# Mutating a nanobody against Vibrio GTP cyclohydrolase

The target was GTP cyclohydrolase from Vibrio, possibly a single domain of it: MFIVSITYTSEMSKIDKYLEEHISYLDKYYEKGSFIASGRKVPRTGGVILATAGNRGDLEQILDEDPFKVHHLADYEIIEFIPTKSAPELASLVQSNG

The starting nanobody, numbered sequentially rather than by an antibody scheme, was: QVQLQESGGGLVQPGGSLRLSCAASGRPLSGISVGWFRQAPGKGREFVASILALGGITDYTDSVKGRFTISRDNAKNTMYLQMNNLKPEDTATYYCARVFDWGPYREAKGASHWGQGTQVTVSS

Modelled complex:
Amino acid sequence: MFIVSITYTSEMSKIDKYLEEHISYLDKYYEKGSFIASGRKVPRTGGVILATAGNRGDLEQILDEDPFKVHHLADYEIIEFIPTKSAPELASLVQSNG
Amino acid sequence: QVQLQESGGGLVQPGGSLRLSCAASGRPLSGISVGWFRQAPGKGREFVASILALGGITDYTDSVKGRFTISRDNAKNTMYLQMNNLKPEDTATYYCARVFDWGPYREAKGASHWGQGTQVTVSS
Repeated sequence: MFIVSITYTSEMSKIDKYLEEHISYLDKYYEKGSFIASGRKVPRTGGVILATAGNRGDLEQILDEDPFKVHHLADYEIIEFIPTKSAPELASLVQSNG
Repeated sequence: QVQLQESGGGLVQPGGSLRLSCAASGRPLSGISVGWFRQAPGKGREFVASILALGGITDYTDSVKGRFTISRDNAKNTMYLQMNNLKPEDTATYYCARVFDWGPYREAKGASHWGQGTQVTVSS
């Protein structure tokens, strides 16, 4: 399981220009089951994605499609973790890592 | 590819109530964040209220807080705006839209997939 921290490195006017494309990108990978949850940071300095992938390399290929990454608008930090416990309503998501 | 369509607008006296509907098609409303914007003649579209996909978190512009309630019914794939204690300054065309989860969803530039609008007129 992965946490992706995205930090904007460009002006907000450029970020806003690609928002719709970014949201469409998120939709694609929600539909595929790779993305579990996401949201913007508070304050609005970037966003966070909770993701599954076969390995870090597979996730990096998924992230390379993000319009924010394609246009060099943000830095990406990836944290991999092994889910050892979850709330009951999330148990099926961590079990699908097999 | 969500498609949104507003209904329920009309003419109402000050202090009256209306319920606007925003029917979604093409995908489940429960998977997207949506909101209401309004446009008075000669002005830009301004934020009224939003409801996020996750958790049902709501937000309101200050001028409608306590008078308007946003909600959704996932079974009917429809978002609602209950408008109570309506005032002449609430007169506008009301639009529903998908709001960008990562963007300034209190601003029209942070929204997309606009409906065609429904007119609300509050006349004394």

All the structures and binding effects here came from a prediction model, and none from the bench.

Variant 1. Think of Arg98Lys+Gly103Arg+Tyr105Thr as a large downgrade in predicted binding from the starting design, our first lead. All three positions lay in the binder's CDR3 loop. Arg98 had formed a salt bridge with target Asp27, while the Gly103 backbone hydrogen-bonded to target Arg40 and Tyr105 packed against that same arginine. The model could not place the variant with confidence. A new positive charge beside Arg40 may have been unwelcome, but we could not separate the three mutations.

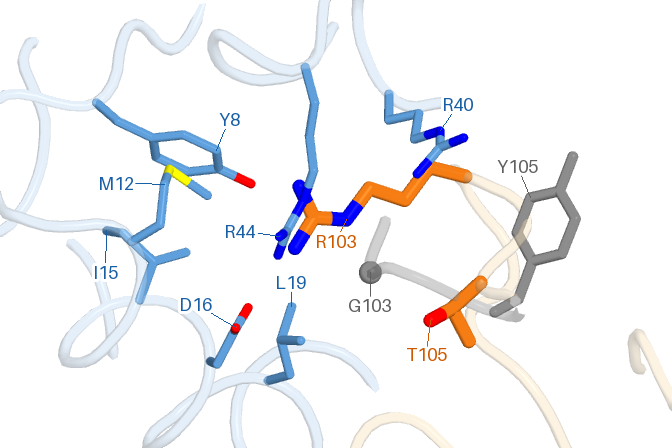
Gly103Arg and Tyr105Thr, laid onto the earlier pose near target Asp16, Leu19, Arg40 and Arg44, with old side chains gray, new ones orange and target residues blue. The close-ups each come from a single predicted structure, whose polar contacts are dashed; a bond that most other predictions lack is treated as absent in the text.

Variant 2. Next came Phe100Leu, and the result was predicted to bind more tightly than the current lead. Both side chains rested on Leu19, Glu20 and Ile23 of a target helix, and the only contact lost was between binder Trp102 and target Gly46. The contacts did not explain the gain, though the smaller, more flexible leucine may have fitted this largely hydrophobic patch more comfortably. This became the current lead.

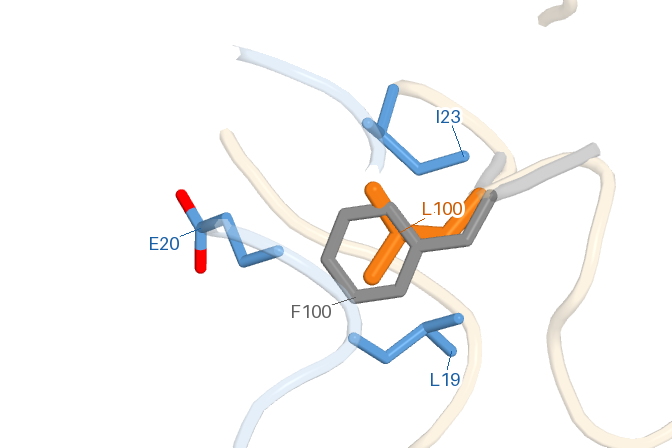
Phe100Leu with target Leu19, Glu20 and Ile23.

Variant 3. The predicted effect of Asp101Ser, judged against the current lead, was a sharp reduction in binding. Binder Asp101 had only grazed target Ile23 and Arg40, yet with serine there was no reliable pose. Such light contact hardly accounted for that. Perhaps the aspartate shaped CDR3, or its negative charge complemented Arg40.

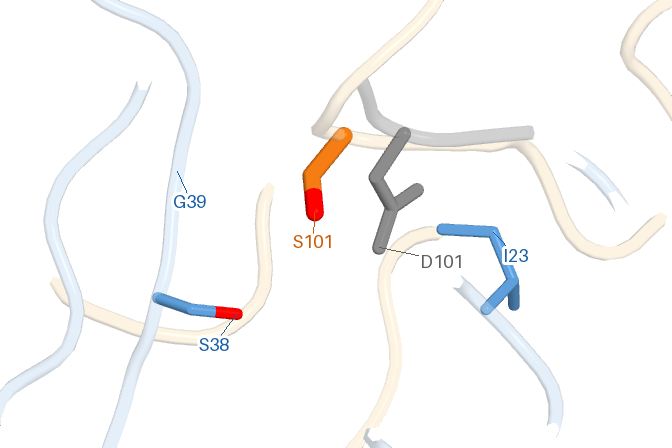
Asp101Ser with target Ile23, Ser38 and Gly39.

Variant 4. For Gly103Thr+Tyr105Ser+Ser112Thr, the model expected binding to fall steeply. In the current lead, Gly103 and Tyr105 both engaged target Arg40, and Ser112 leaned on target Glu20. The variant's placement was uncertain. Glycine allows backbone angles that threonine resists, and serine offers far less surface than tyrosine, but any of the three mutations could have been responsible.

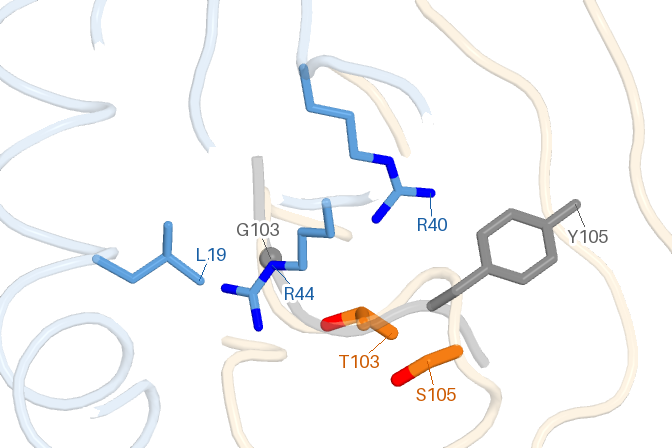
Gly103Thr and Tyr105Ser, laid onto the earlier pose near target Leu19, Arg40 and Arg44.

Variant 5. Think of Trp102Ala as a major downgrade in modelled binding. The binder's tryptophan had reached between the target's helices and strands, touching His22, Ile23, Leu26 and Phe68 on the helical side and Ile6, Gly39, Arg40, Gly47 and Ile49 on the strands. Its backbone also hydrogen-bonded to Arg44 in a target loop. With only a methyl group left to fill that pocket, the model found no convincing complex, which suggested that the indole ring was an anchor.

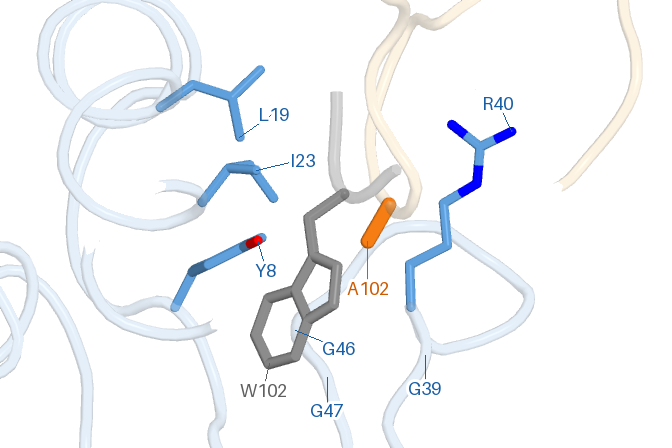
Trp102Ala, laid onto the earlier pose among target Tyr8, Leu19, Ile23, Gly39, Arg40 and Gly47.

Variant 6. Then we had Leu29Ile+Tyr105Pro+Ala108Pro, a tighter predicted binder than the current lead. Binder positions 29, in CDR1, and 108, in CDR3, made no lasting target contact before or after. Pro105 packed on target Arg40 as the tyrosine had, while the backbone hydrogen bond to Arg40 passed from binder Gly103 to Asp101. Prolines restrict a backbone and may have settled the loop into a useful shape, although no mutation could be credited alone. All three were carried forward.

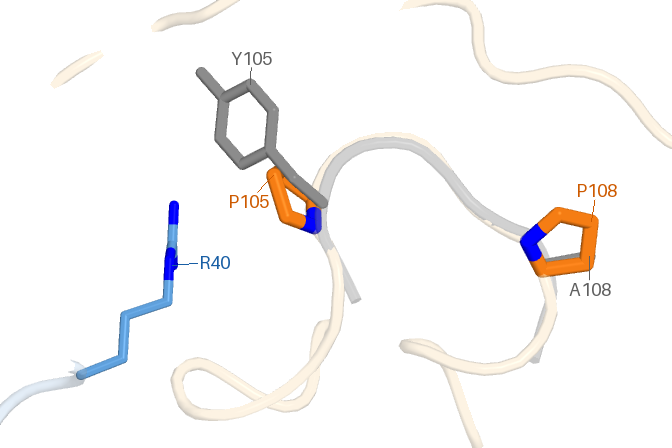
Tyr105Pro and Ala108Pro with target Arg40.

Variant 7. The effect of Ser112Gln on predicted binding was a large reduction from the current lead. The binder's serine had sat against target Glu20, whereas the glutamine only brushed it, and binder Leu100 lost its own contact with Glu20. The longer side chain apparently did not fit this edge of the interface and may have disturbed the packing nearby.

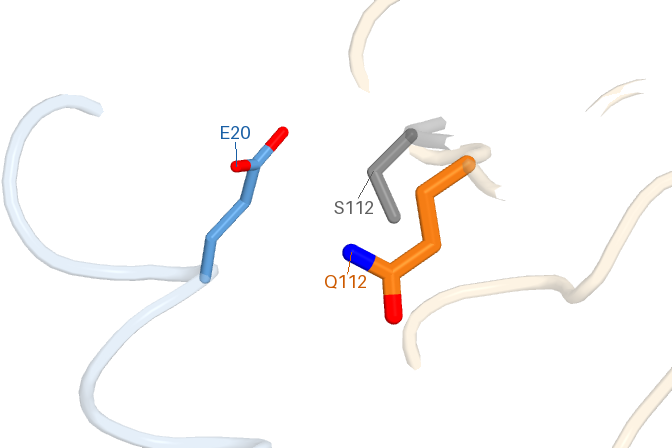
Ser112Gln with target Glu20.

Variant 8. For Leu52Ser+Leu100Phe+Asp101Pro, the model expected binding to drop a long way. Binder Leu52, in CDR2, had no consistent target contact, Leu100 covered target Leu19, Glu20 and Ile23, and Asp101 made the backbone hydrogen bond to Arg40. No dependable pose emerged. Phenylalanine had been tolerated at 100 in the starting design, so I would sooner suspect the proline, which removed both a charge and a backbone NH, but that remained an inference.

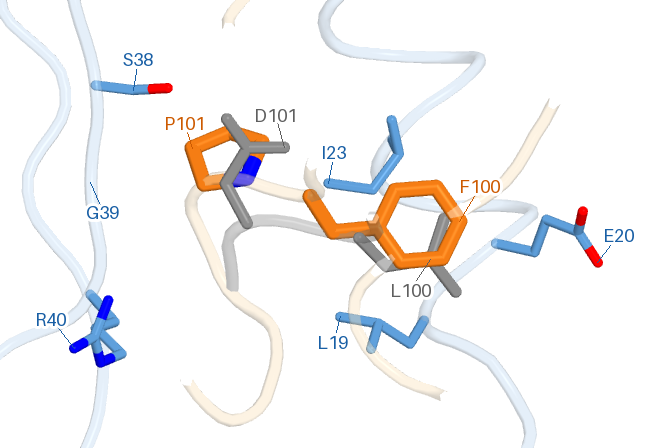
Leu100Phe and Asp101Pro with target Leu19, Glu20, Ile23, Gly39 and Arg40.

Variant 9. Think of Pro104Gln+Pro105Gly+Ser112Gln as a severe downgrade in computed binding. The binder's two prolines had rested on target Arg44 and Arg40 respectively, and Ser112 on Glu20. The model could not settle on a complex. Ser112Gln had already been costly by itself, so although losing both rings probably loosened CDR3, we could not tell what that added.

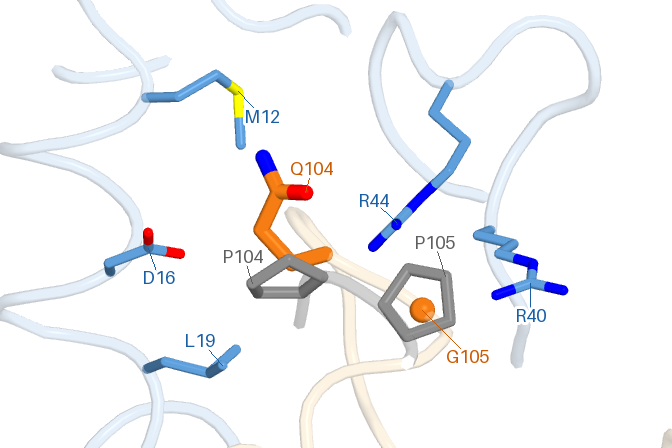
Pro104Gln and Pro105Gly with target Asp16, Leu19, Arg40 and Arg44.

Variant 10. With Trp102Asn, we got a far looser predicted binder than the current lead, and no trustworthy pose. The tryptophan had lain against target side chains including Ile6, Ile23, Leu26 and Ile49. A short, polar amide would leave much of that greasy pocket empty and find few partners to replace the water it shed.

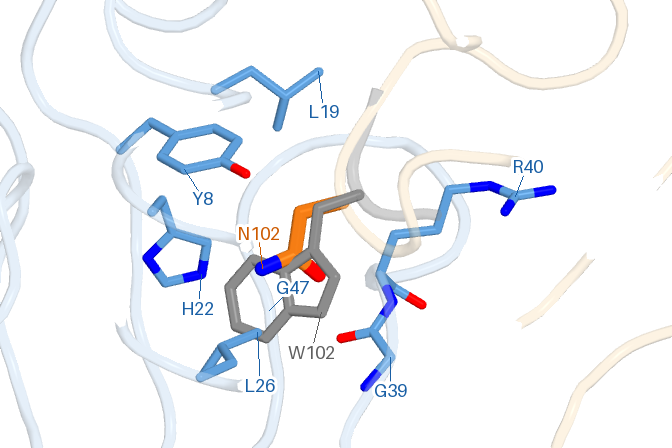
Trp102Asn with target Tyr8, His22, Leu26, Gly39 and Gly47.

Variant 11. The modelled effect of Leu100Ile+Asp101Asn+Gly103Ser was a steep reduction in binding. Binder Leu100 had packed on the target helix, Asp101 had hydrogen-bonded through its backbone to Arg40, and Gly103 had lightly touched Leu19, Arg40 and Arg44. The variant could not be positioned reliably. Each mutation looked mild, but together they altered branching, charge and backbone freedom on both sides of Trp102, and their shares were unknown.

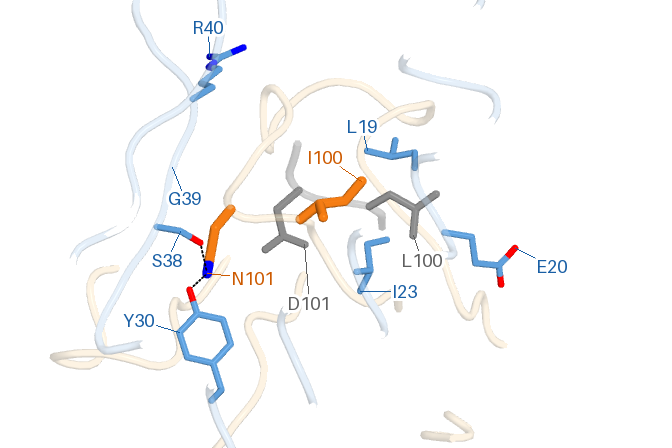
Leu100Ile and Asp101Asn with target Leu19, Glu20, Ile23, Gly39 and Arg40.

Variant 12. For Trp102Leu, the model expected binding to fall heavily. Leucine kept the binder's side chain hydrophobic, yet gave no credible pose. The broad, flat indole had spanned from target His22 and Leu26 to Gly39 and Gly47, and a small branched group probably could not cover that distance.

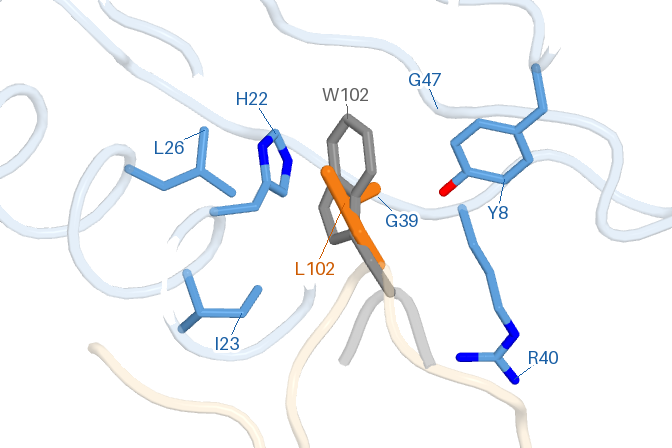
Trp102Leu with target His22, Ile23, Leu26, Gly39 and Gly47.

Variant 13. Think of Gly110Ala as an upgrade in predicted binding. The glycine, in the binder's CDR3, had skimmed target Leu19, and the alanine made no persistent contact at all, so the contacts offered no explanation. Alanine narrows the conformations a backbone can adopt and may have steadied the loop from within. This became the current lead.

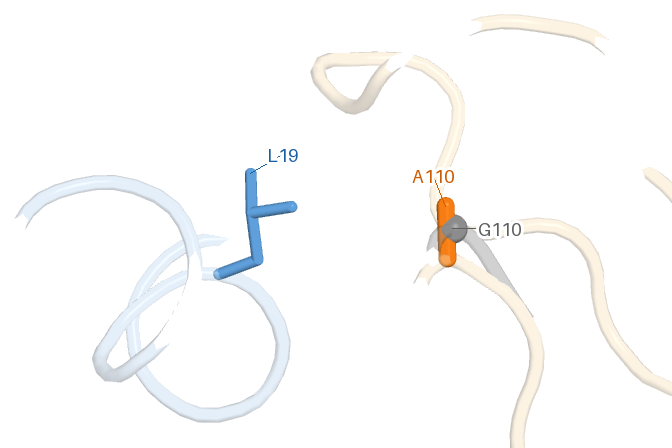
Gly110Ala with target Leu19.

Variant 14. Now Leu100Ile came on its own, and it made a much looser predicted binder than the current lead. Isoleucine touched the same target residues, Leu19, Glu20 and Ile23, but over in CDR1, binder Arg27 stopped packing against target Asp27. Unlike leucine and phenylalanine, isoleucine branches right beside the backbone, which may have nudged the binder out of its best position.

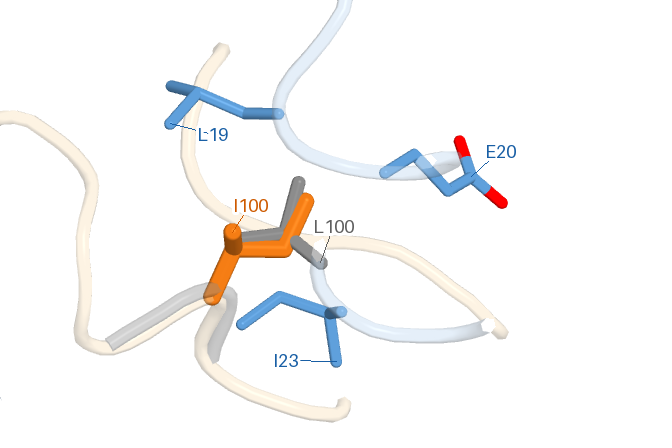
Leu100Ile with target Leu19, Glu20 and Ile23.

Variant 15. The computed effect of Val34Met+Leu100Tyr+Trp102Phe was a large reduction in binding. Val34, in the binder's CDR1, had no regular target contact, while Leu100 lay on the helix and Trp102 filled the pocket. The model gave no secure placement. Phenylalanine was aromatic but smaller than tryptophan, and tyrosine added bulk where leucine had done well, so we could not single out one cause.

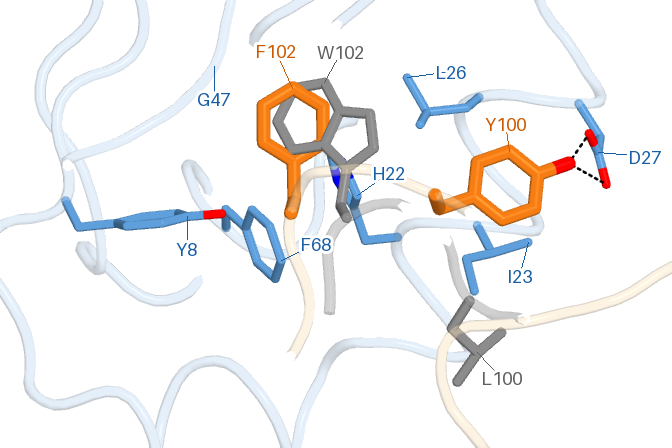
Trp102Phe and Leu100Tyr with target His22, Ile23, Leu26, Asp27 and Phe68.

Variant 16. For Pro105Gly, the model expected binding to fall substantially. By now the binder's proline only grazed target Arg40. Glycine lost even that, and binder Arg27 again lost its packing on target Asp27. Since tyrosine had also been workable here, position 105 seemed to benefit from a residue that limited the loop's motion or gave Arg40 some surface, and glycine did neither.

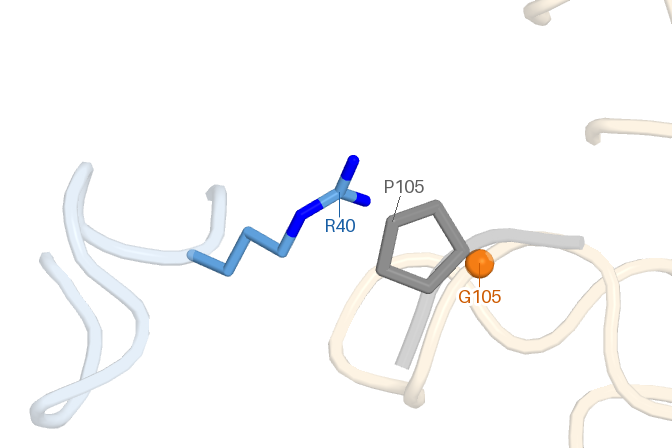
Pro105Gly with target Arg40.

Variant 17. Think of Trp102Met as a deep downgrade in predicted binding. Methionine was long and hydrophobic, but the complex could not be modelled confidently. A thin, flexible chain presumably could not reproduce the rigid ring that had met target Ile6, His22, Ile49, Phe68 and the strand glycines all at once.

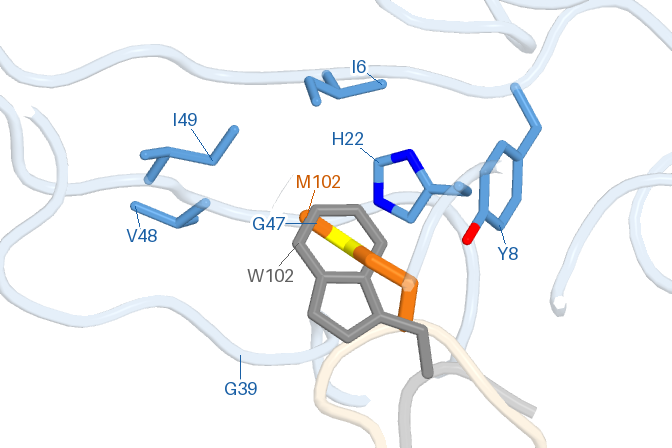
Trp102Met with target Ile6, His22, Gly39, Gly47 and Ile49.

The best design overall was variant 13, carrying Leu29Ile+Phe100Leu+Tyr105Pro+Ala108Pro+Gly110Ala. It was predicted to bind far better than the starting nanobody, with a confidently modelled interface. Its sequence was: QVQLQESGGGLVQPGGSLRLSCAASGRPISGISVGWFRQAPGKGREFVASILALGGITDYTDSVKGRFTISRDNAKNTMYLQMNNLKPEDTATYYCARVLDWGPPREPKAASHWGQGTQVTVSS

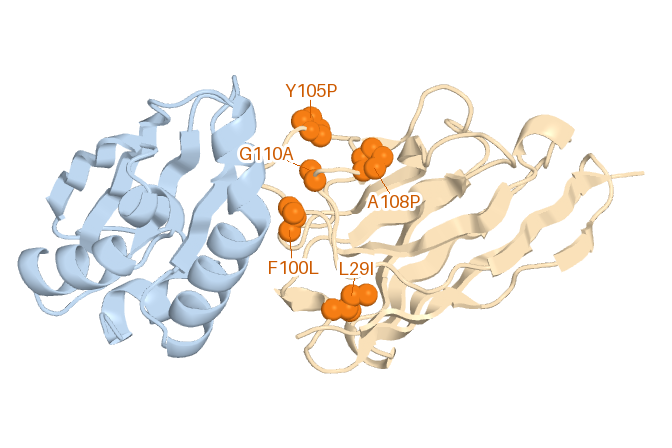
The final complex, with the target pale blue, the binder pale orange and the side chains that differ from the start as orange spheres.

So what did this target want from a binder? Above all, the predictions favored tryptophan at binder position 102, filling the pocket of target Ile6, His22, Ile23, Leu26, Gly39, Gly47, Ile49 and Phe68, with its backbone bonded to Arg44. Beside it they favored leucine at 100, against target Leu19, Glu20 and Ile23, and aspartate at 101, whose backbone bonded to Arg40.

Around that core, binder Pro104 packed on target Arg44, and positive side chains met the target's acidic helix: binder Arg27 and Arg98 paired with target Asp27, and binder Lys109 with target Asp16. None of those four was mutated alone, so their individual worth stayed open. The predictions also favored what was probably a firmer CDR3, with alanine at 110 and prolines at 105 and 108, though the prolines arrived together with Ile29.

What they disfavored in the binder was a smaller side chain at 102, even a hydrophobic one, along with isoleucine at 100, serine at 101, glycine at 105 and glutamine in place of the small Ser112. Gly103 also seemed best left alone, although it was only ever replaced alongside other mutations.